Scientist: The target is a bacterial MPN domain-containing protein: MEIYKCVYQRIIEHARREMPLEACGYLGGKGETAVEAYYLTNLDKSGEHFSFDPKEQFDAVLTMRKKQQQAIAVYHSHPETPARPSQEDIRLAFDPGMIYVIVSLAAVDPEVRAFRIVKKEVSEEPLIVIDRSDKESENREM

The starting minibinder is: MEEEVRELFEKAKELFPEELHGDLDELKDAVLEVVRGDPEGAERFAEIVEGLLSGLEKNPDFSDREIKLIAQILRDYLAYLERRKAQ

Predicted structure:
């Protein structure tokens, strides 16, 4: 998947703001490109796991539809562990088209990785950071 | 409350594809267990399901992938309620 640099920076900033708790949300996308971050509340209020508020999730889905986006990724942060899916992430995954983005703050520099989980098998999804201005001219919006 | 949950899931089956009806039945059984152990959590869950079903009725062009995402939202919230009960 591709991700705009500004969106990439926003999910890292969100992860830092929620420390020591896990941050979570959606990436709204057009095609294979993440174009907007949707920050959601972590109901668990935990640094080790997260749960979404279903009303916030549904409202985000409706907003993405109005903007002609789809939920292409779920993201969450790991305050103290590497950017790898947990066993719970693997157990709960059912959509092979969903990308799971993990922001780790365990090291000095943030580590951001993307994964697909298909029938409980994890594979790394290439995450390509792009500049919005490099991909989009001033006259192109999709 | 158990009867209300059963009626709600029968309504959900009318809006969800048949391939997901088995998943809905599993959700229903898990919710009925929560009703017996956590009536406030079950009431909250029923409100959320009603809101999601209303949204589906107002947006009949939801794709199969979007409908599966909604089903996953419900599964995740049930798991959350079970975790809270264990504490």
């Amino acid at each position: 998947m591709e991700i705009y640099k500004c969106v990439y920076q926003r999910i890292i900033e969100h992860a830092r703001r929620e420390m020591p708790l896990e941050a979570c949300g959606y990436l709204g996308g057009k095609g294979e490109t993440a174009v907007e971050a949707y920050y959601l509340t972590n109901l668990d209020k935990s640094g080790e796991h997260f749960s979404f508020d279903p009303k916030e999730q549904f409202d985000a889905v409706l907003t993405m539809r109005k903007k002609q986006q789809q939920a292409i990724a779920v993201y969450h942060s790991h305050p103290e562990t590497p950017a790898r899916p947990s066993q719970e992430d693997i157990r709960l995954a059912f959509d092979p088209g969903m990308i799971y983005v993990i922001v780790s703050l365990a090291a000095v520099d943030p580590e951001v990785r993307a994964f697909r989980i298909v029938k409980k098998e994890v594979s790394e999804e290439p995450l390509i950071v792009i500049d919005r201005s490099d991909k989009e001219s001033e006259n192109r919006e999709m | 409350m158990e009867e209300e949950v059963r009626e709600l899931f029968e309504k959900a089956k009318e809006l969800f594809p048949e391939e997901l009806h088995g998943d809905l039945d599993e959700l229903k059984d898990a919710v009925l267990e929560v009703v017996r152990g956590d009536p406030e959590g079950a009431e909250r869950f029923a409100e959320i399901v009603e809101g999601l079903l209303s949204g589906l009725e107002k947006n009949p062009d939801f794709s199969d992938r979007e409908i599966k995402l909604i089903a996953q939202i419900l599964r995740d919230y049930l798991a959350y309620l079970e975790r809270r009960k264990a504490q």

All structures and binding outcomes here are computed, with no experiment behind them.

How would you tag the binder's p.Gly55Leu variant: better, worse or tie?

Colleague: A predicted tie, so the parent sequence stays. Gly55, in helix 3, only grazes target Phe58, whereas leucine reaches target Leu62. Binder Ile48 and Ile73 gain packing against Phe58, but binder Phe62 loses it, and binder Arg65 gives up its links to target Ala71 and Asp95. The gains and losses may cancel.

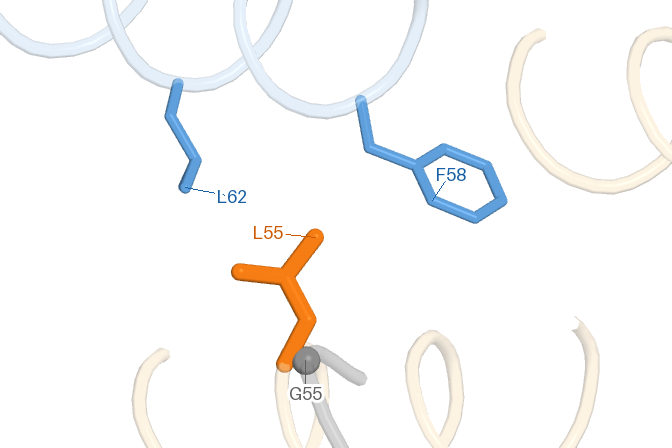
The p.Gly55Leu swap, with the old side chain in gray, the new one in orange, and target Phe58 and Leu62 in blue. Here and below, any dashes link polar atoms that lie close in one sampled model; the text goes by what most predictions agree on, which may be fewer bonds.

Scientist: Does p.Phe62Thr + p.Tyr80Glu make the binder stick better?

Colleague: No, predicted binding is far worse. In the parent sequence, the loop residue Phe62 rests against target Phe58, Leu62 and Arg65, while Tyr80 in helix 4 meets target Leu43 and Ser51. The variant cannot be placed reliably on the target. Removing both rings probably costs important packing, but their effects cannot be separated here.

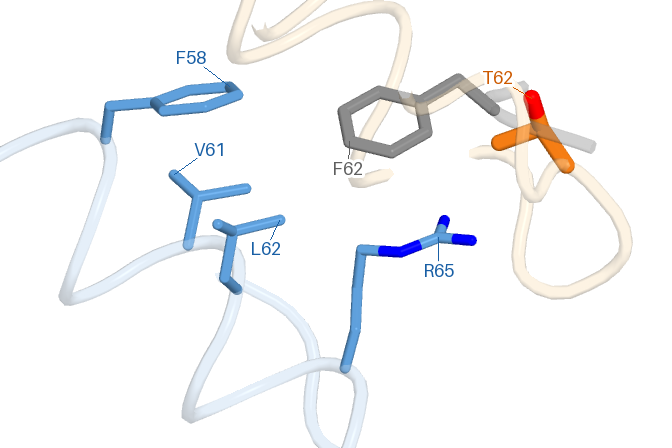
The p.Phe62Thr swap laid onto the parent sequence's pose, with target Phe58, Val61, Leu62 and Arg65.

Scientist: What does p.Phe45Tyr + p.Lys58Glu do to binding strength?

Colleague: Predicted strength increases, and this becomes the parent sequence. Neither of these helix 3 positions holds a steady target contact before or after. Binder Phe62 adds packing against target Val61, so the benefit may be indirect, and neither swap can be credited alone.

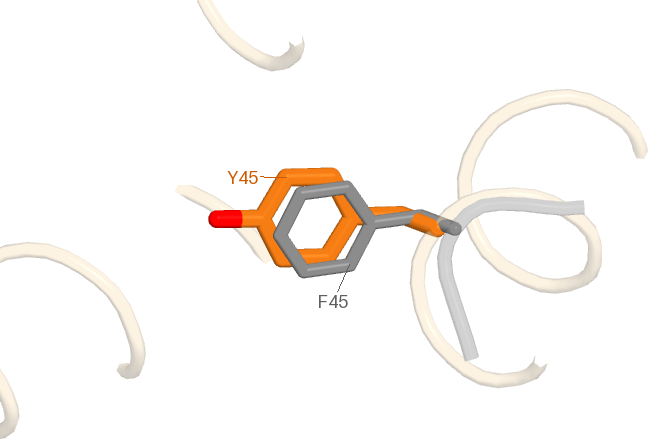
The p.Phe45Tyr swap, with no target residue near enough to draw.

Scientist: Does p.Ile73Ser outperform this new parent sequence?

Colleague: No, it is predicted to underperform. Ile73, in helix 4, lies against target Pro54 and Gln57, and serine keeps only Gln57. Binder Glu66 picks up target Val61 and binder Tyr77 picks up target Leu43, but these apparently cannot replace the hydrophobic cover over the proline.

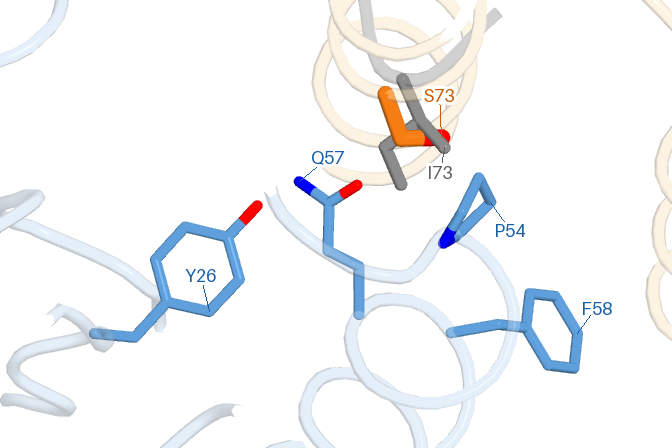
The p.Ile73Ser swap, with target Tyr26, Pro54, Gln57 and Phe58.

Scientist: Is p.Lys68Asn better, worse or a tie?

Colleague: A tie in the predictions, and it is not kept. Lys68, in helix 4, only brushes target Phe94 in the parent sequence, and the shorter asparagine has no lasting contact. There seems to be little to lose here.

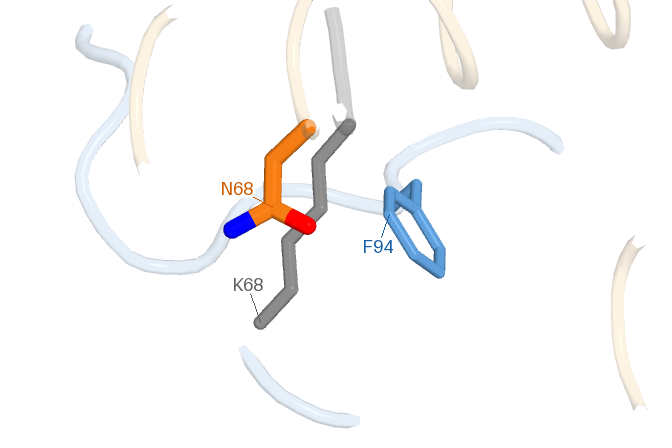
The p.Lys68Asn swap, with target Phe94.

Scientist: Would p.Tyr80Leu + p.Arg83Phe give a tighter hold?

Colleague: No, the modelled hold is much weaker. In helix 4, Arg83 forms salt bridges with target Asp44 and Glu88 and a hydrogen bond with Ser51. Phenylalanine can do neither and instead lies against target Glu88, Arg91 and Leu92. Position 80 trades target Leu43 and Ser51 for Leu92. Binder Arg84 takes over the bridge to Asp44, which apparently falls short of replacing the original arrangement.

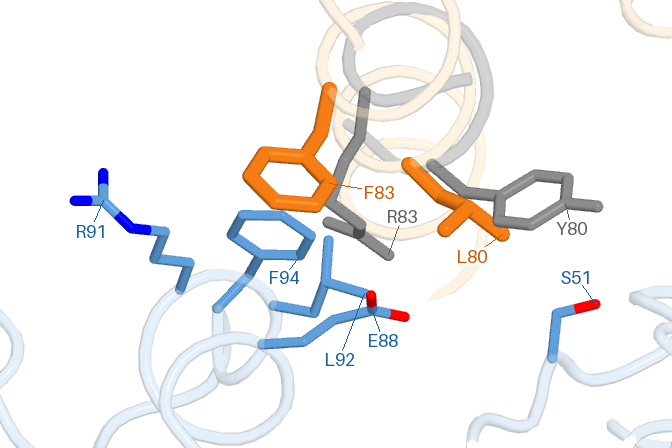
The p.Tyr80Leu + p.Arg83Phe swaps, with the old binder laid onto the new pose beside target Ser51, Glu88, Arg91, Leu92 and Phe94.

Scientist: What is the impact of p.Gln72Asn?

Colleague: Computed binding strength is about the same, so the parent sequence stands. Gln72, in helix 4, hydrogen-bonds to the backbone of target Leu92 and leans on Phe94. Asparagine carries the same amide on a shorter arm and hydrogen-bonds to target Asp95 instead, which looks like an even exchange.

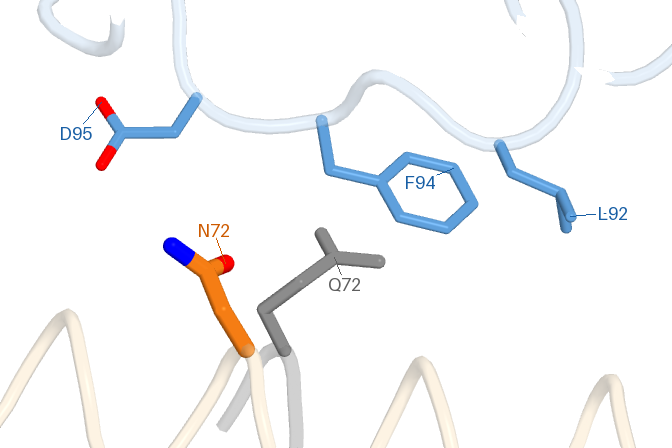
The p.Gln72Asn swap, with target Leu92, Phe94 and Asp95.

Scientist: Does p.Asp61Met + p.Arg75Gln beat the parent sequence at binding?

Colleague: No, it is predicted to fall far behind. Asp61, in the binder's loop, forms a salt bridge with target Arg65, which neutral methionine merely skims. Position 75, in helix 4, has only glancing contact with target Phe94 as either arginine or glutamine. Binder Phe62 also loses target Val61. The broken charge pair is a plausible cause, though either swap could contribute.

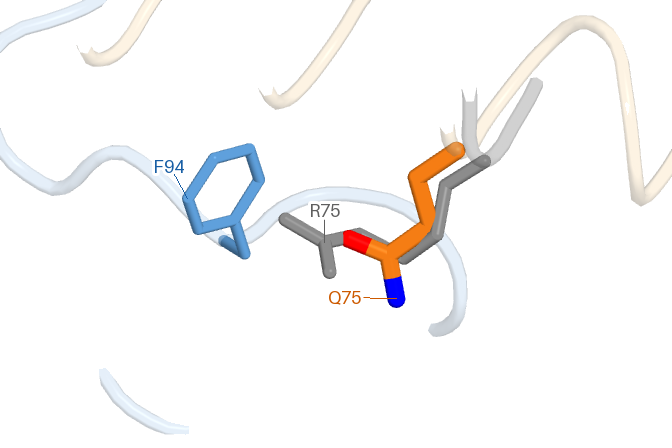
The p.Arg75Gln swap, with target Phe94.

Scientist: Which tag fits p.Gln72Glu + p.Tyr80Glu?

Colleague: Worse, by a large predicted margin. Gln72 normally engages target Leu92 and Phe94, and Tyr80 covers target Leu43 and Ser51. No dependable pose emerges for the variant, so its contacts are unknown. Both swaps add negative charge near acidic parts of the target, making repulsion a reasonable guess.

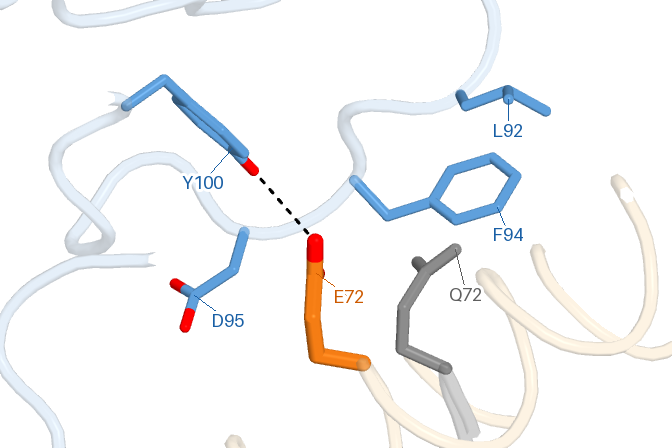
The p.Gln72Glu swap, with target Leu92, Phe94, Asp95 and Tyr100.

Scientist: Does p.Tyr80Glu alone make the binder stick better?

Colleague: No, it makes predicted binding far worse. Glutamate still touches target Ser51, but loses Leu43 and brings a negative charge close to target Asp44. Binder Arg83 also loses its hydrogen bond to Ser51. Lost packing and repulsion probably act together, and this swap could be enough to explain both earlier pairs that contain it.

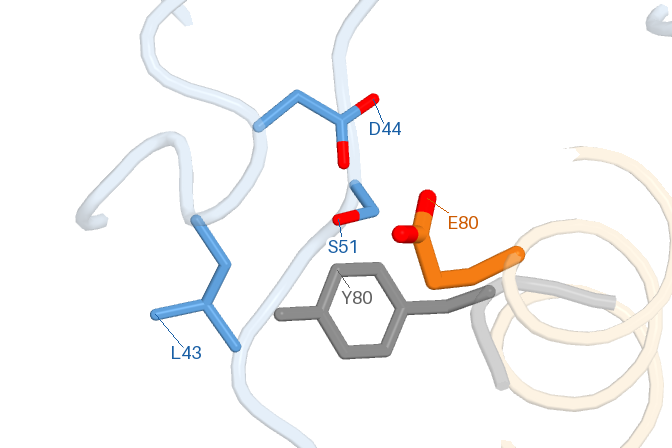
The p.Tyr80Glu swap, with target Leu43, Asp44 and Ser51.

Scientist: How does p.Leu56Trp + p.Gln72Glu affect binding strength?

Colleague: It is expected to decrease. Leu56, in helix 3, grazes target Phe58, while tryptophan finds no steady partner. Glu72 stays against target Phe94 but loses the backbone hydrogen bond to Leu92 and sits near the like charge of Asp95. The binder also shifts. Its Leu8 meets target Pro54, Lys55 and Phe58, while its Ile48, Leu52 and Asp61 let go of target Pro54, Phe58 and Arg65, respectively. Added bulk, added charge or both could be responsible.

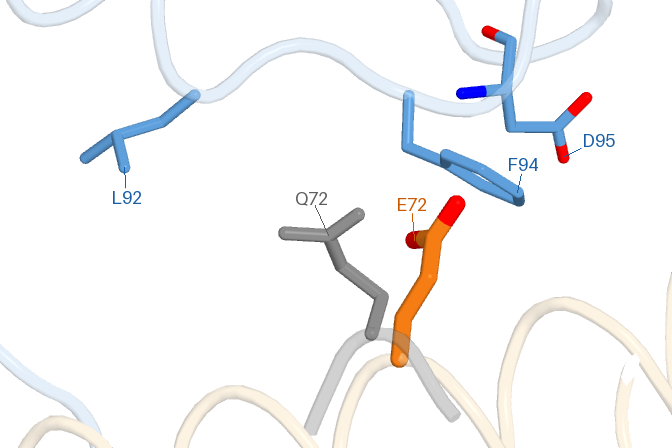
The p.Gln72Glu swap, with target Leu92, Phe94 and Asp95.

Scientist: Does p.Tyr80Leu by itself outperform the parent sequence?

Colleague: No, it underperforms in the predictions. Tyrosine sits against target Leu43 and Ser51, whereas leucine hardly reaches them or Asp44. Hydrophobicity alone seems insufficient without the ring's reach. The loss is milder than with glutamate, and also milder than with p.Tyr80Leu + p.Arg83Phe, suggesting that replacing Arg83 adds harm in that pair.

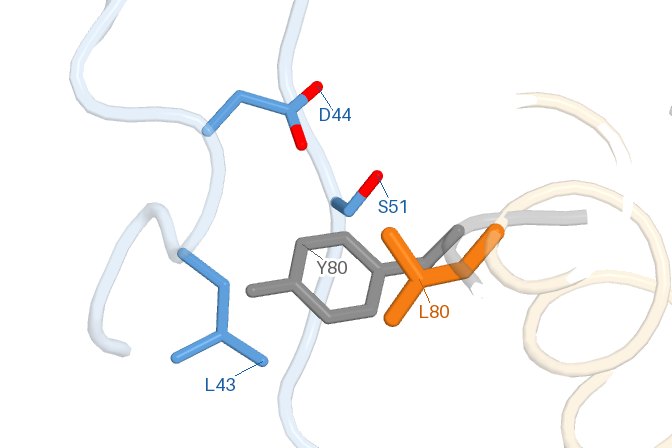
The p.Tyr80Leu swap, with target Leu43, Asp44 and Ser51.

Scientist: Better, worse or tie for p.Leu81Ile?

Colleague: Better, as predicted binding goes, and it joins p.Phe45Tyr + p.Lys58Glu in the parent sequence. This helix 4 position has no stable target contact with either side chain, so the contacts do not explain the gain.

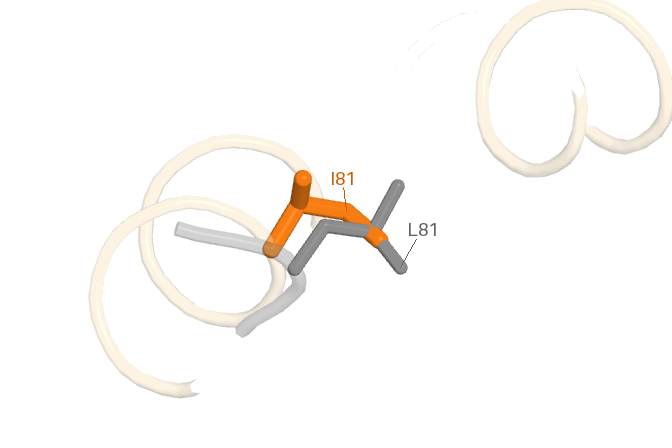
The p.Leu81Ile swap, with no target residue close enough to show.

Scientist: Does p.Arg75Met help the binder stick?

Colleague: No, modelled binding is much worse. In the current parent sequence, Arg75 rests on target Phe94. Methionine does too, and binder Leu20 and Asp23 also come against that ring, so the contacts give no clear explanation. Arginine's positive charge may matter, perhaps through attraction to the aromatic face.

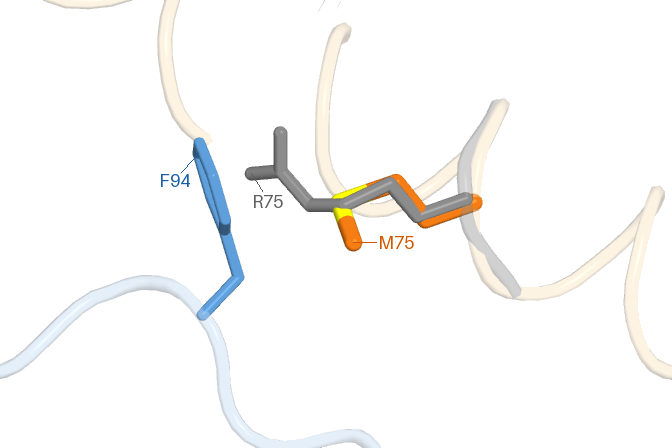
The p.Arg75Met swap, with target Phe94.

Scientist: What happens to binding strength with p.Ile73Phe + p.Tyr80Phe?

Colleague: Computed strength drops sharply. Phe73 keeps target Pro54 and Gln57 and adds Phe58. Phe80, lacking tyrosine's hydroxyl, keeps target Leu43 but trades Ser51 for Pro54. The binder repositions, bringing its Leu8, Lys11 and Ala12 to target Lys55, Asp59 and Phe58, while its Ile48, Leu52 and Asp61 lose their usual partners. Crowding at position 73 or the missing hydroxyl might drive this, but neither is isolated.

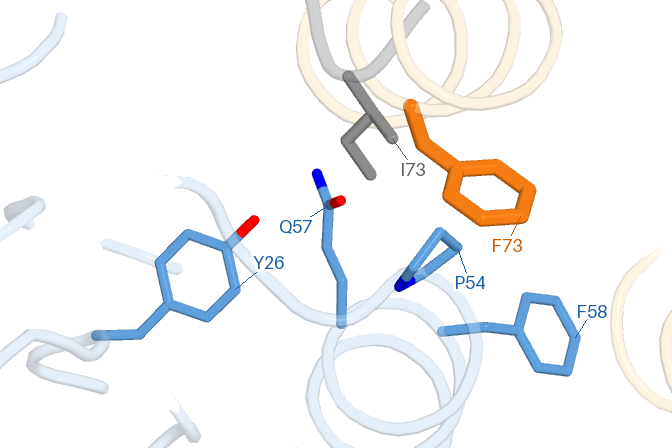
The p.Ile73Phe swap, with target Tyr26, Pro54, Gln57 and Phe58.

Scientist: Does p.Phe62Ile do better than the parent sequence?

Colleague: No, it is predicted to do far worse. From the binder's loop, Phe62 spans Phe58, Val61, Leu62 and Arg65 on a target helix. Isoleucine retains only Arg65. It is hydrophobic too, but its compact, branched shape probably cannot cover the patch as a broad ring does.

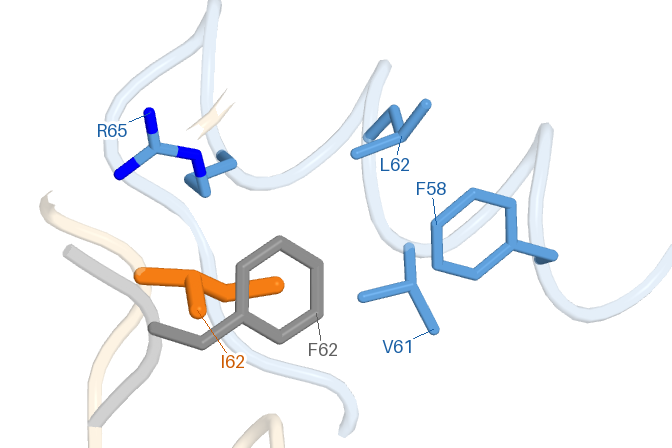
The p.Phe62Ile swap, with target Phe58, Val61, Leu62 and Arg65.

Scientist: How would you label p.Phe62Glu?

Colleague: Worse, according to the predictions. Glutamate keeps none of the ring's contacts, as might be expected of a charged group at a largely nonpolar patch. The binder settles differently, with its Leu8 on target Lys55 and Phe58 and its Lys11 bridging to target Asp59, while its Ile48, Leu52 and Asp61 lose their partners. That alternative seating might be why the penalty is smaller than with isoleucine.

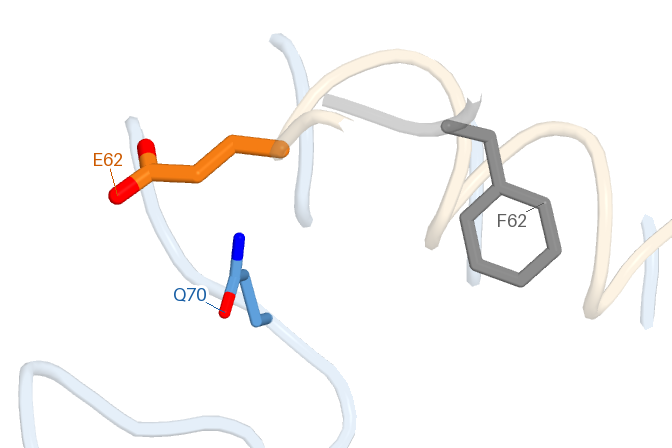
The p.Phe62Glu swap, with the old binder laid onto the new pose and target Gln70 drawn.

Scientist: Does p.Arg83Leu improve the grip on the target?

Colleague: No, predicted binding is much poorer. Arg83 pairs with target Asp44 and hydrogen-bonds to Ser51, whereas leucine only brushes target Glu88. Binder Arg84 steps in to bond with target Asp44 and His49, but binder Tyr80 loses target Leu43, and binder Arg65 loses the backbone of target Ala71. As with phenylalanine, a nonpolar side chain seems poorly suited to this acidic, polar site.

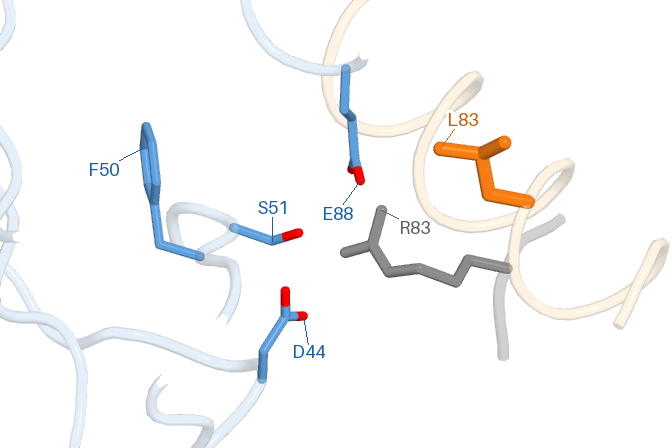
The p.Arg83Leu swap, with target Asp44, Phe50, Ser51 and Glu88.

Scientist: Which design comes out best overall?

Colleague: The one carrying p.Phe45Tyr + p.Lys58Glu + p.Leu81Ile. It is predicted to bind far better than the start, with a confidently modelled interface, although none of these swaps makes steady contact with the target. Its sequence is: MEEEVRELFEKAKELFPEELHGDLDELKDAVLEVVRGDPEGAERYAEIVEGLLSGLEENPDFSDREIKLIAQILRDYLAYIERRKAQ

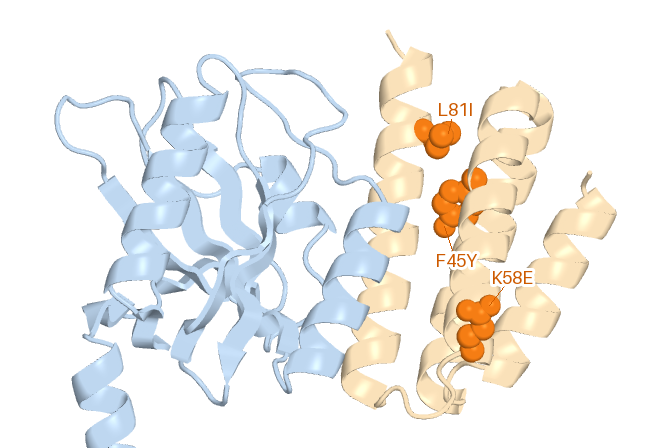
The whole final complex, with the target in pale blue, the binder in pale orange, and the side chains from p.Phe45Tyr + p.Lys58Glu + p.Leu81Ile as orange spheres.

Scientist: So what does this target want from a binder?

Colleague: The predictions favor a broad aromatic ring at binder position 62, covering target Phe58, Val61, Leu62 and Arg65, with acidic Asp61 and Glu66 nearby to pair with that arginine. Along helix 4, they favor isoleucine at 73 against target Pro54, arginine at 75 on target Phe94, tyrosine at 80 over target Leu43 and Ser51, and arginine at 83 for target Asp44 and Ser51. Position 72 accepts either neutral amide, and position 68 tolerates asparagine. Binder Ile48 and Leu52 add hydrophobic packing on target Pro54 and Phe58.

They disfavor acidic side chains facing target Asp44 and, less certainly, Asp95. They also argue against replacing the rings at 62 and 80, making 73 small and polar, or exchanging the arginines at 75 and 83 for nonpolar residues. What they favor is keeping those interface side chains intact while refining positions that do not directly engage the target.